User: The target is a DUF4833 domain-containing protein: MKRTIYFILILVYTCLGSASASTGQRTIEAQPDTFPVPKNIKGMLFYVQRDPNTNTVVYELNKASDGALDEKEPIHPFWIRYPEGGVQKELNYVQRKFAYGLHTKKLSKDNYEIKFVCYDKLALNLRKGADGTYHVYTTINKKETILDRIFVRVEGGTFWVPNVLYVELKGRDAATGKAVVGRFKP

The starting binder is a nanobody, numbered sequentially along its chain: EVQLVESGGGLVQPGGSLRLSCAASGFSLSSIYGIGWVRRAPGKGEELVAYLFIYDGSTWYADSVKGRFTISADISKNTAYLQMNSLRVEDTAVYYCARSSKPPWDPNFTLYWGQGTLVTVSS

Folding the sequences together gives this model.
């Protein structure tokens, strides 16, 4: 039991990064989110941030110069290092294998099932929308949603096994374009 | 200085076994997040073949070596091992020991590499 639970928590832990500082003793539910928003990233699908670290993993379409999608790896994750002036850096091999990488399964033409290597219970779908461009779709509060952001809220826990308070998904309703926000505890 | 020194490579016939060693100095294996083995075959990219999470002793293996390779560590000797059994020609590569002091999700995660040891599997 403990080993199985630890393995699952390690997988969540590896996907969601580490807390580098204490979150303090206050719960501030109404406080505005001050995390940076990635801008001017061609082909950006969504990004992942982990409180309180502003370093951000961006997930972008992996297209060749001719516009063809790489069918084996259609999504390319990379760092934006905001504390270092916003420089872009590749994920290292272990981070791709154990933390931020994706399992990709082609379902049909222009349609892929996407799951995080470290958390397979979040179903994602990469496909073309009505606008002819690729988006990542998921379900938030029973609404088909174009995913924009995943935010991991961490409070307490241990160095090896942080306490993930919740994971927040932000996106746009696929039909209306209106903002959608959902939260879950992994 | 922080160092990883691999040894135990050599020439072996298919079906044979080798045990690679990775001696750590300048730090304790008990103080790191994990240690693993990466191989580079001639003309090919890098492949992570095994990884040991020091915190809880759990292991991960690539599908290409699962059931044949075993990673382990002896904290008292500050040494990690890769037991390679039932070796195949396609296992021929330079094998590197690699360690990390931080978890993979940390933006400052870095792998520190050893010098490598050559394993040749050939009749």
């Amino acid at each position: 039991m403990k080993r199985t639970i630890y393995f699952i928590l390690i997988l969540v832990y590896t996907c969601l990064g580490s807390a580098s500082a204490s979150t303090g003793q206050r719960t501030i539910e109404a406080q505005p989110d001050t995390f940076p928003v990635p801008k001017n990233i061609k082909g950006m699908l969504f990004y992942v941030q982990r409180d309180p670290n502003t370093n951000t993993v961006v997930y972008e379409l992996n297209k060749a110069s001719d516009g063809a999608l790489d069918e084996k790896e259609p999504i390319h994750p990379f760092w934006i290092r905001y504390p270092e002036g916003g420089v872009q850096k590749e994920l290292n091999y272990v981070q791709r294998k154990f933390a931020y990488g994706l399992h990709t399964k082609k379902l049909s033409k222009d349609n892929y099932e996407i799951k995080f290597v470290c958390y397979d219970k979040l179903a994602l779908n990469l496909r073309k929308g009505a606008d002819g461009t690729y988006h990542v779709y998921t379900t938030i509060n029973k609404k088909e949603t174009i995913l924009d952001r995943i935010f991991v809220r961490v409070e307490g826990g241990t160095f090896w096994v942080p306490n993930v308070l919740y994971v927040e998904l932000k996106g746009r309703d696929a039909a209306t374009g209106k903002a959608v926000v959902g939260r879950f505890k992994p | 200085e922080v160092q990883l020194v691999e040894s135990g490579g050599g020439l072996v016939q298919p079906g044979g076994s080798l045990r690679l060693s990775c001696a750590a100095s300048g730090f304790s294996l008990s103080s790191i997040y994990g240690i693993g083995w990466v191989r580079r075959a001639p003309g090919k990219g890098e492949e992570l073949v095994a990884y040991l999470f020091i915190y809880d002793g759990s292991t991960w293996y690539a599908d290409s070596v699962k059931g044949r390779f075993t990673i382990s560590a002896d904290i008292s000797k500050n040494t990690a091992y890769l037991q390679m059994n039932s070796l195949r020609v396609e296992d021929t590569a330079v094998y590197y020991c690699a360690r990390s002091s931080k978890p993979p999700w940390d933006p400052n995660f870095t792998l520190y590499w050893g010098q490598g040891t050559l394993v040749t599997v050939s009749s």

Every structure and binding outcome here is a computational prediction, not a measurement.

What happens to binding in the nanobody's Pro104His variant?

Expert: It is predicted to go down sharply. Pro104, in the binder's CDR3 loop, rests against target Thr14 and Val94 and makes a backbone hydrogen bond to target Gln95. With histidine, no reliable pose emerges, suggesting that proline's compact, rigid ring matters.

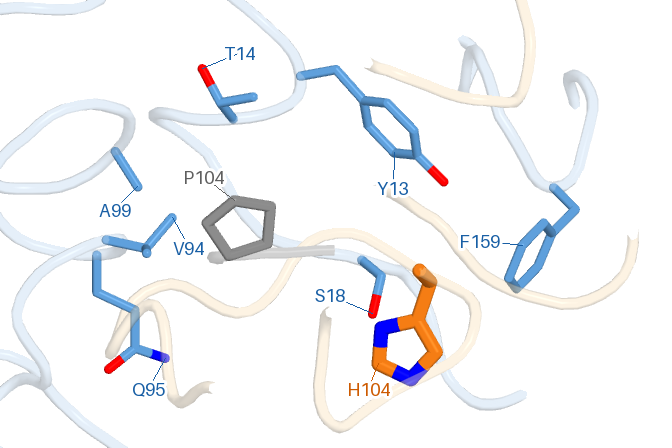
Pro104His laid onto the earlier pose, with the old side chain gray, the new one orange, and target residues including Thr14, Val94 and Gln95 blue. Throughout, dashed lines are the polar contacts of just the one model drawn; the text counts only contacts that most of the models share.

User: Is the Pro107Ala variant a stronger binder?

Expert: No, it is predicted to bind about as well, so proline stays. Alanine loses target Asn53 but keeps target Asn55, Trp79 and the backbone hydrogen bond to Arg81. A small side chain apparently suffices at this CDR3 position.

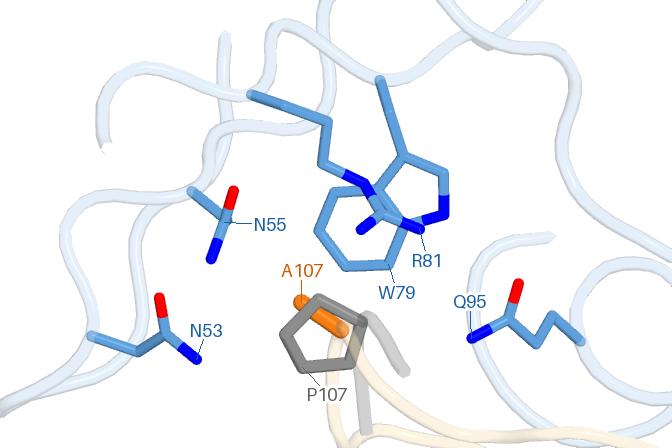
Pro107Ala beside target Asn53, Asn55, Trp79 and Arg81.

User: Is the binder worse after Asp106Lys+Leu111Glu than the running best?

Expert: Yes, it is expected to bind far worse. In CDR3, Asp106 makes a backbone hydrogen bond to target Gln95, and Leu111 touches target Val94. The variant has no dependable pose. Either the charge reversal or a new charge beside valine could be responsible.

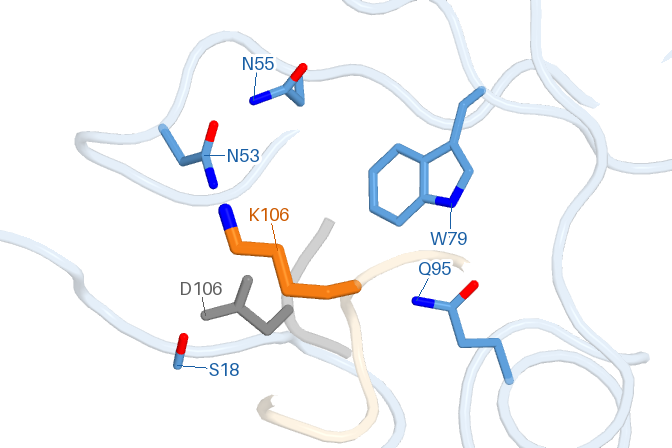
Asp106Lys laid onto the earlier pose, near target Asn53, Asn55 and Gln95.

User: Would you keep the Pro107Thr variant or drop it?

Expert: Drop it; predicted binding suffers. Proline's fit against target Asn53, Asn55 and Trp79 gives way to an uncertain pose. Since alanine is tolerated, threonine's branching or hydroxyl may be the trouble.

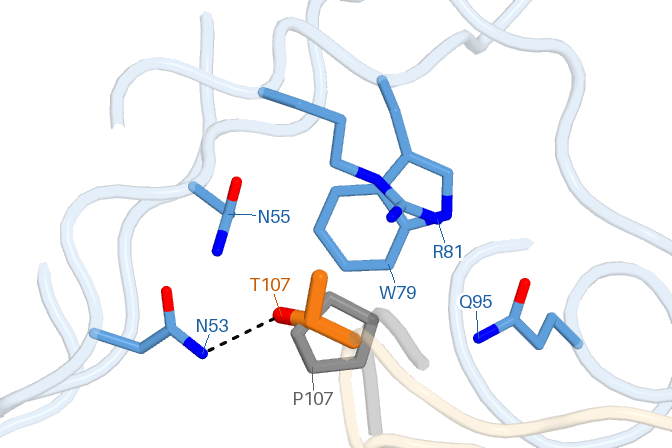
Pro107Thr beside target Asn53, Asn55 and Trp79.

User: What happens to binding with Ser58Gly?

Expert: It is expected to stay put, and the starting design remains the running best. This CDR2 serine only grazes target Ile10, so little is lost when glycine makes no lasting contact.

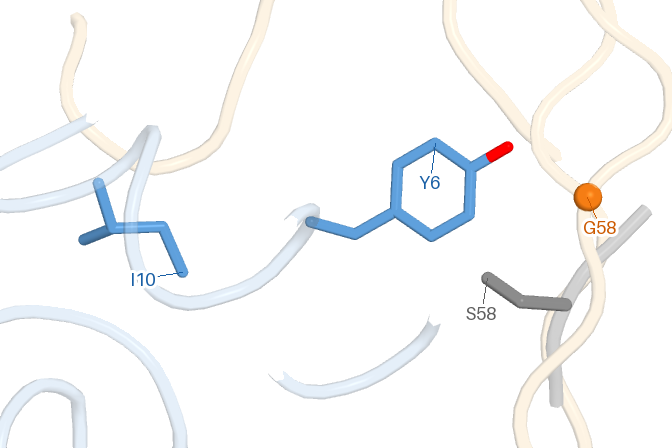
Ser58Gly near target Tyr6 and Ile10.

User: Is the Pro103Met+Asp106Arg variant a stronger binder?

Expert: No, it is predicted to be much weaker. Binder Pro103 brushes target Phe159 and binder Asp106 bonds to target Gln95, but the variant cannot be placed reliably. A looser CDR3 or the reversed charge could explain it; this step cannot separate them.

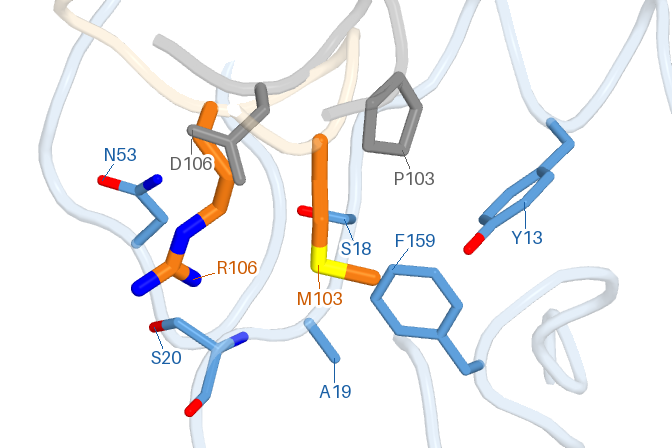
Pro103Met+Asp106Arg laid onto the earlier pose, near target Ser18, Asn53 and Phe159.

User: Is the binder worse after Ser58Lys+Phe109Ile?

Expert: No, it is predicted to bind better and becomes the running best. Lys58 finds no stable partner. In CDR3, Ile109 keeps phenylalanine's contacts with target Val94 and Gln95 but loses the packing and backbone bond with target Asn92.

Binder Leu48, Pro103 and Pro104 gain contacts with target Lys97, Trp160 and Phe98 respectively, though Pro104 loses its hydrogen bond. The smaller isoleucine may let the loop settle differently, but neither swap can be credited alone.

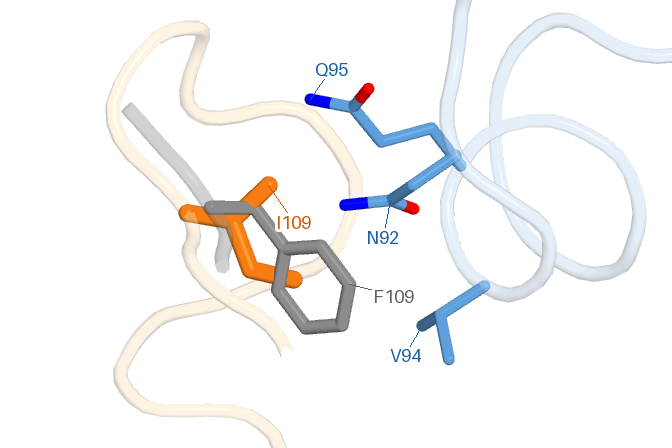
Phe109Ile beside target Asn92, Val94 and Gln95.

User: Would you keep Tyr33Phe or drop it?

Expert: Either way; predicted binding doesn't shift, so tyrosine stays. Both rings at this CDR1 position lie against target Trp160, suggesting that the hydroxyl adds little.

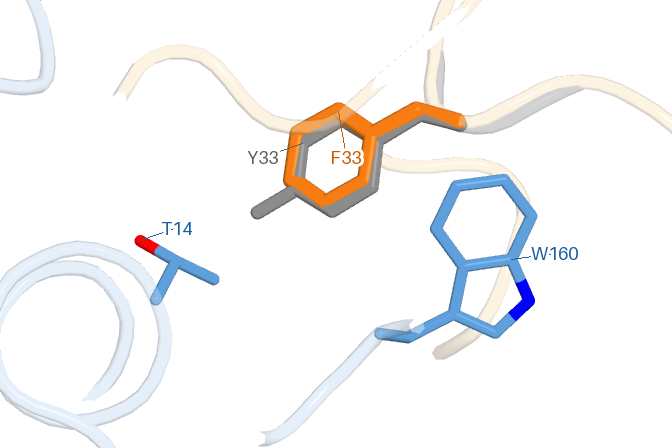
Tyr33Phe near target Thr14 and Trp160, with the old binder laid onto the new pose.

User: What happens to binding with Lys102Gly+Ile109Gly?

Expert: It is predicted to stay put, and the pair is not carried forward. Binder position 102 skims target Trp160 either way. Gly109 gives up isoleucine's packing against target Val94 and Gln95, so that packing may be dispensable.

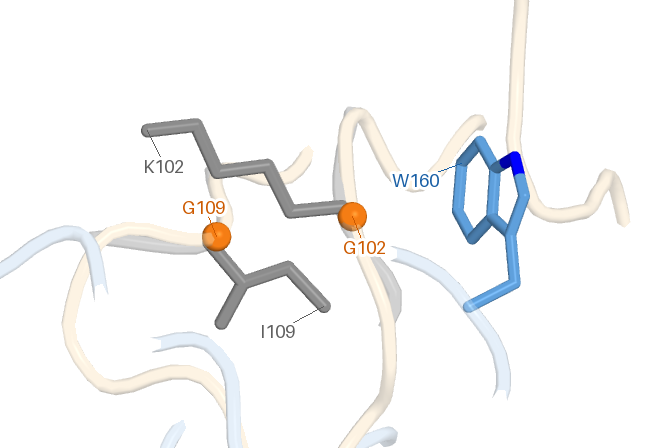
Lys102Gly+Ile109Gly with target Trp160, the old binder laid onto the new pose.

User: Is the Leu111Ser variant a stronger binder?

Expert: Yes, it is predicted to be stronger and becomes the running best. Leucine leans on target Asn92 and Val94, whereas serine hydrogen-bonds to that asparagine. Binder Pro104 regains its bond to target Gln95, and binder Ile109 reaches target Asn92. A small hydroxyl side chain seems to suit the asparagine's polar amide.

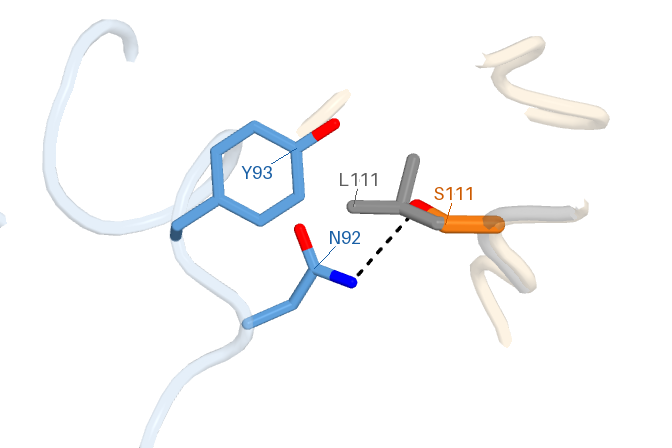
Leu111Ser near target Asn92 and Tyr93, with the old binder laid onto the new pose.

User: Is the binder worse after Pro103Val than the running best?

Expert: Yes, it is expected to bind far worse. Pro103 now sits against target Trp160, and valine leaves no trustworthy pose. Valine is also small and nonpolar, so proline's constraint on the backbone is probably what counts.

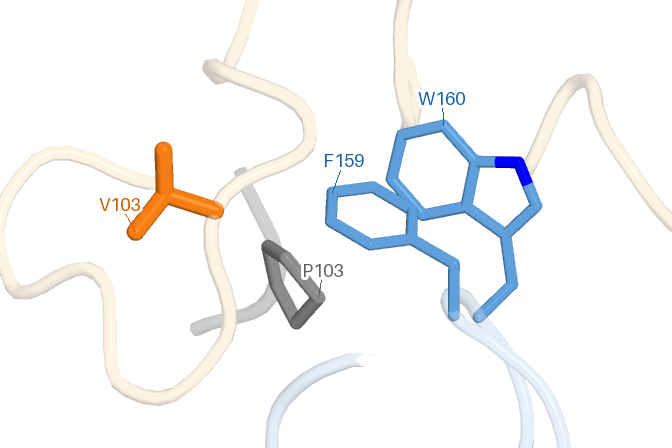
Pro103Val laid onto the earlier pose, beside target Phe159 and Trp160.

User: Would you keep Ser28Thr or drop it?

Expert: Either way; modelled binding doesn't shift, and serine stays. Neither residue holds a contact with the target from this CDR1 position.

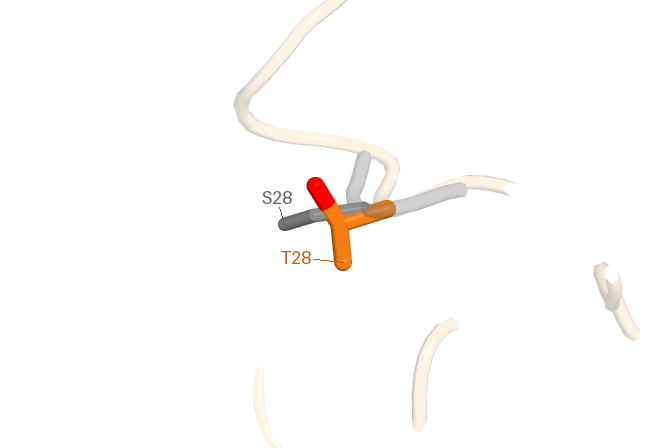
Ser28Thr, with no target residue close enough to draw.

User: What happens to binding with Pro104Met?

Expert: It is predicted to fall steeply. Proline nestles among target Val94, Gln95, Phe98 and Ala99. Methionine keeps the backbone bond but packs against only the latter two, and binder Asn108 loses its hydrogen bond to target Arg81. A flexible chain may hold the loop less well.

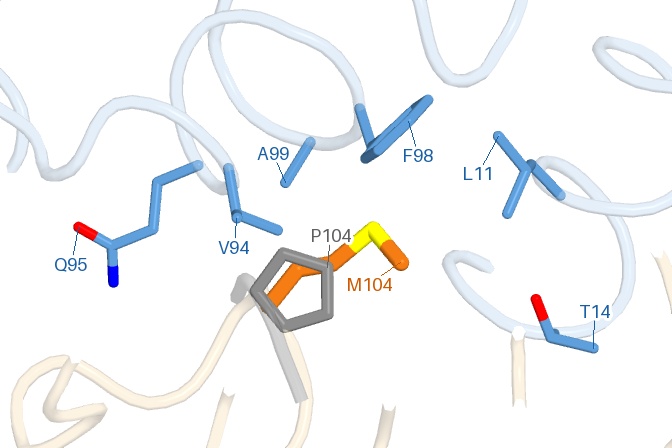
Pro104Met among target Val94, Gln95, Phe98 and Ala99.

User: Is the Lys58Arg+Pro104Trp variant a stronger binder?

Expert: No, it is expected to be much weaker. Lys58 by now touches target Ile10, and arginine adds target Tyr13. Tryptophan gains target Thr14 but loses packing with Gln95 and Ala99, while binder Tyr51 and Phe53 part from target Phe98. Its bulk may push CDR2 off the target helix, although the swaps are not separated here.

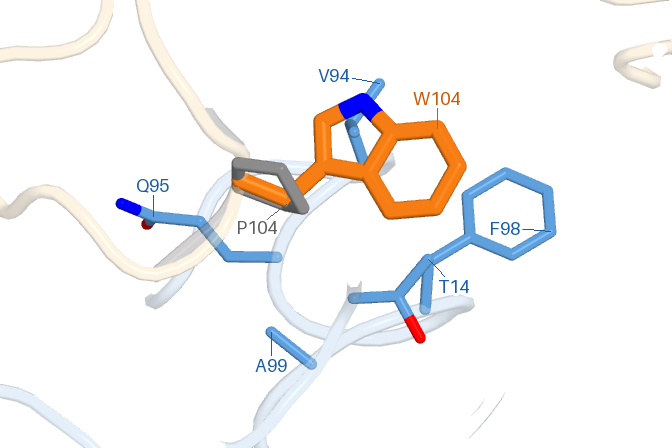
Pro104Trp among target Thr14, Val94, Gln95 and Phe98.

User: Is the binder worse after Ser111Tyr?

Expert: Yes, predicted binding is far worse. Tyrosine trades the hydrogen bond to target Asn92 for contact with target Tyr93 and Val94. The pose moves, and binder Leu48, Tyr51 and Phe53 lose contacts along that helix. The ring is probably too large here.

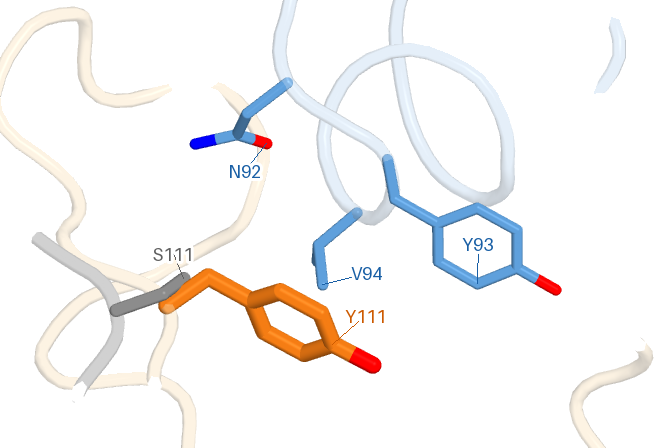
Ser111Tyr beside target Asn92, Tyr93 and Val94.

User: Would you keep Ser100Pro or drop it?

Expert: Drop it; computed binding suffers. Proline presses on target Val94, which serine only grazes, but binder Tyr51 loses that valine and binder Pro104 loses target Ala99. Stiffening the start of CDR3 may misplace its neighbours.

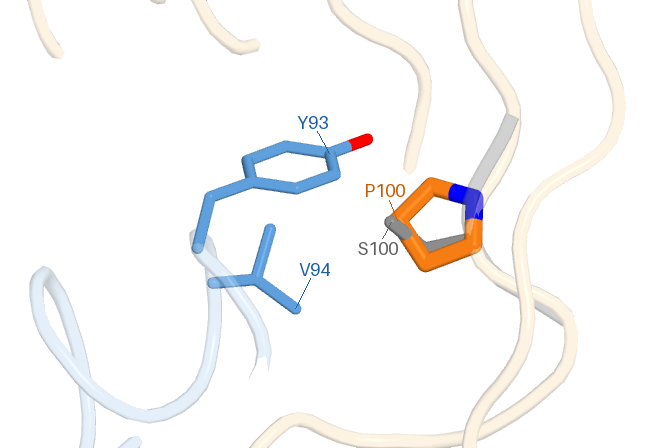
Ser100Pro near target Tyr93 and Val94.

User: What happens to binding with Asp56Tyr+Pro107Gln?

Expert: It is expected to drop a long way. In CDR2, Asp56 has no steady partner, whereas tyrosine reaches target Ile10 and hydrogen-bonds to the backbone of target Trp160. Gln107 keeps proline's contacts, and binder Pro104 loses its bond to target Gln95. These contacts don't explain so large a fall.

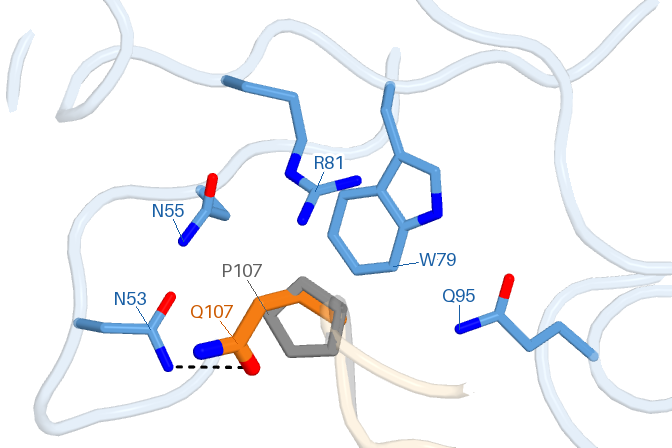
Pro107Gln beside target Asn53, Asn55, Trp79 and Arg81.

User: Is the Ile109Leu variant a stronger binder?

Expert: Yes, it is predicted to be stronger and becomes the running best. Leucine keeps target Asn92 but lets go of Val94 and Gln95. Binder Leu48 loses target Lys97, and binder Pro104 loses its hydrogen bond. The contacts don't account for the gain; branching farther from the backbone may suit the loop.

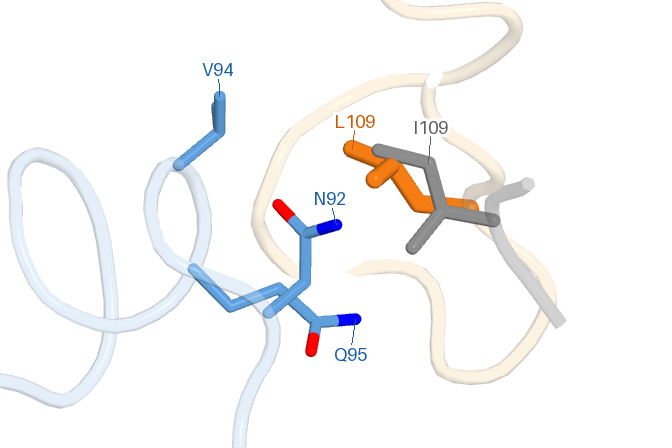
Ile109Leu beside target Asn92, Val94 and Gln95.

User: Which design is best overall?

Expert: The one carrying Ser58Lys+Phe109Leu+Leu111Ser: EVQLVESGGGLVQPGGSLRLSCAASGFSLSSIYGIGWVRRAPGKGEELVAYLFIYDGKTWYADSVKGRFTISADISKNTAYLQMNSLRVEDTAVYYCARSSKPPWDPNLTSYWGQGTLVTVSS

It is predicted to bind far better than the start, with moderate confidence in its interface.

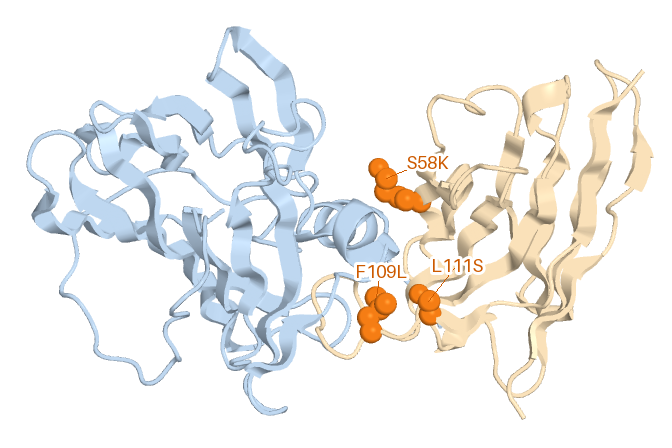
The final complex, with the target pale blue, the binder pale orange, and Ser58Lys, Phe109Leu and Leu111Ser as orange spheres.

User: What does this target want from a binder?

Expert: The predictions favor a CDR3 anchored by rigid prolines: Pro103 against target Phe159 and Trp160, and Pro104 against target Val94, Phe98 and Ala99. Binder Trp105, never swapped, spreads across target Cys15, Arg50, Tyr100, Trp160 and Pro162. Binder Asp106 and Pro107 make backbone bonds to target Gln95 and Arg81, with alanine tolerated at 107. Beside target Asn92, the favored binder residues are leucine at 109 and a small, hydrogen-bonding serine at 111.

Around that loop, nonpolar and aromatic side chains cover the target's rings. Binder Tyr33 and Tyr55 meet target Trp160, while binder Leu48, Tyr51, Phe53 and Trp60 surround target Phe98.

The predictions disfavor replacing the binder's prolines at 103 and 104, or placing proline at 100, threonine at 107 or tyrosine at 111. Positive charge at 106 is suspect too, though it appears only in paired swaps.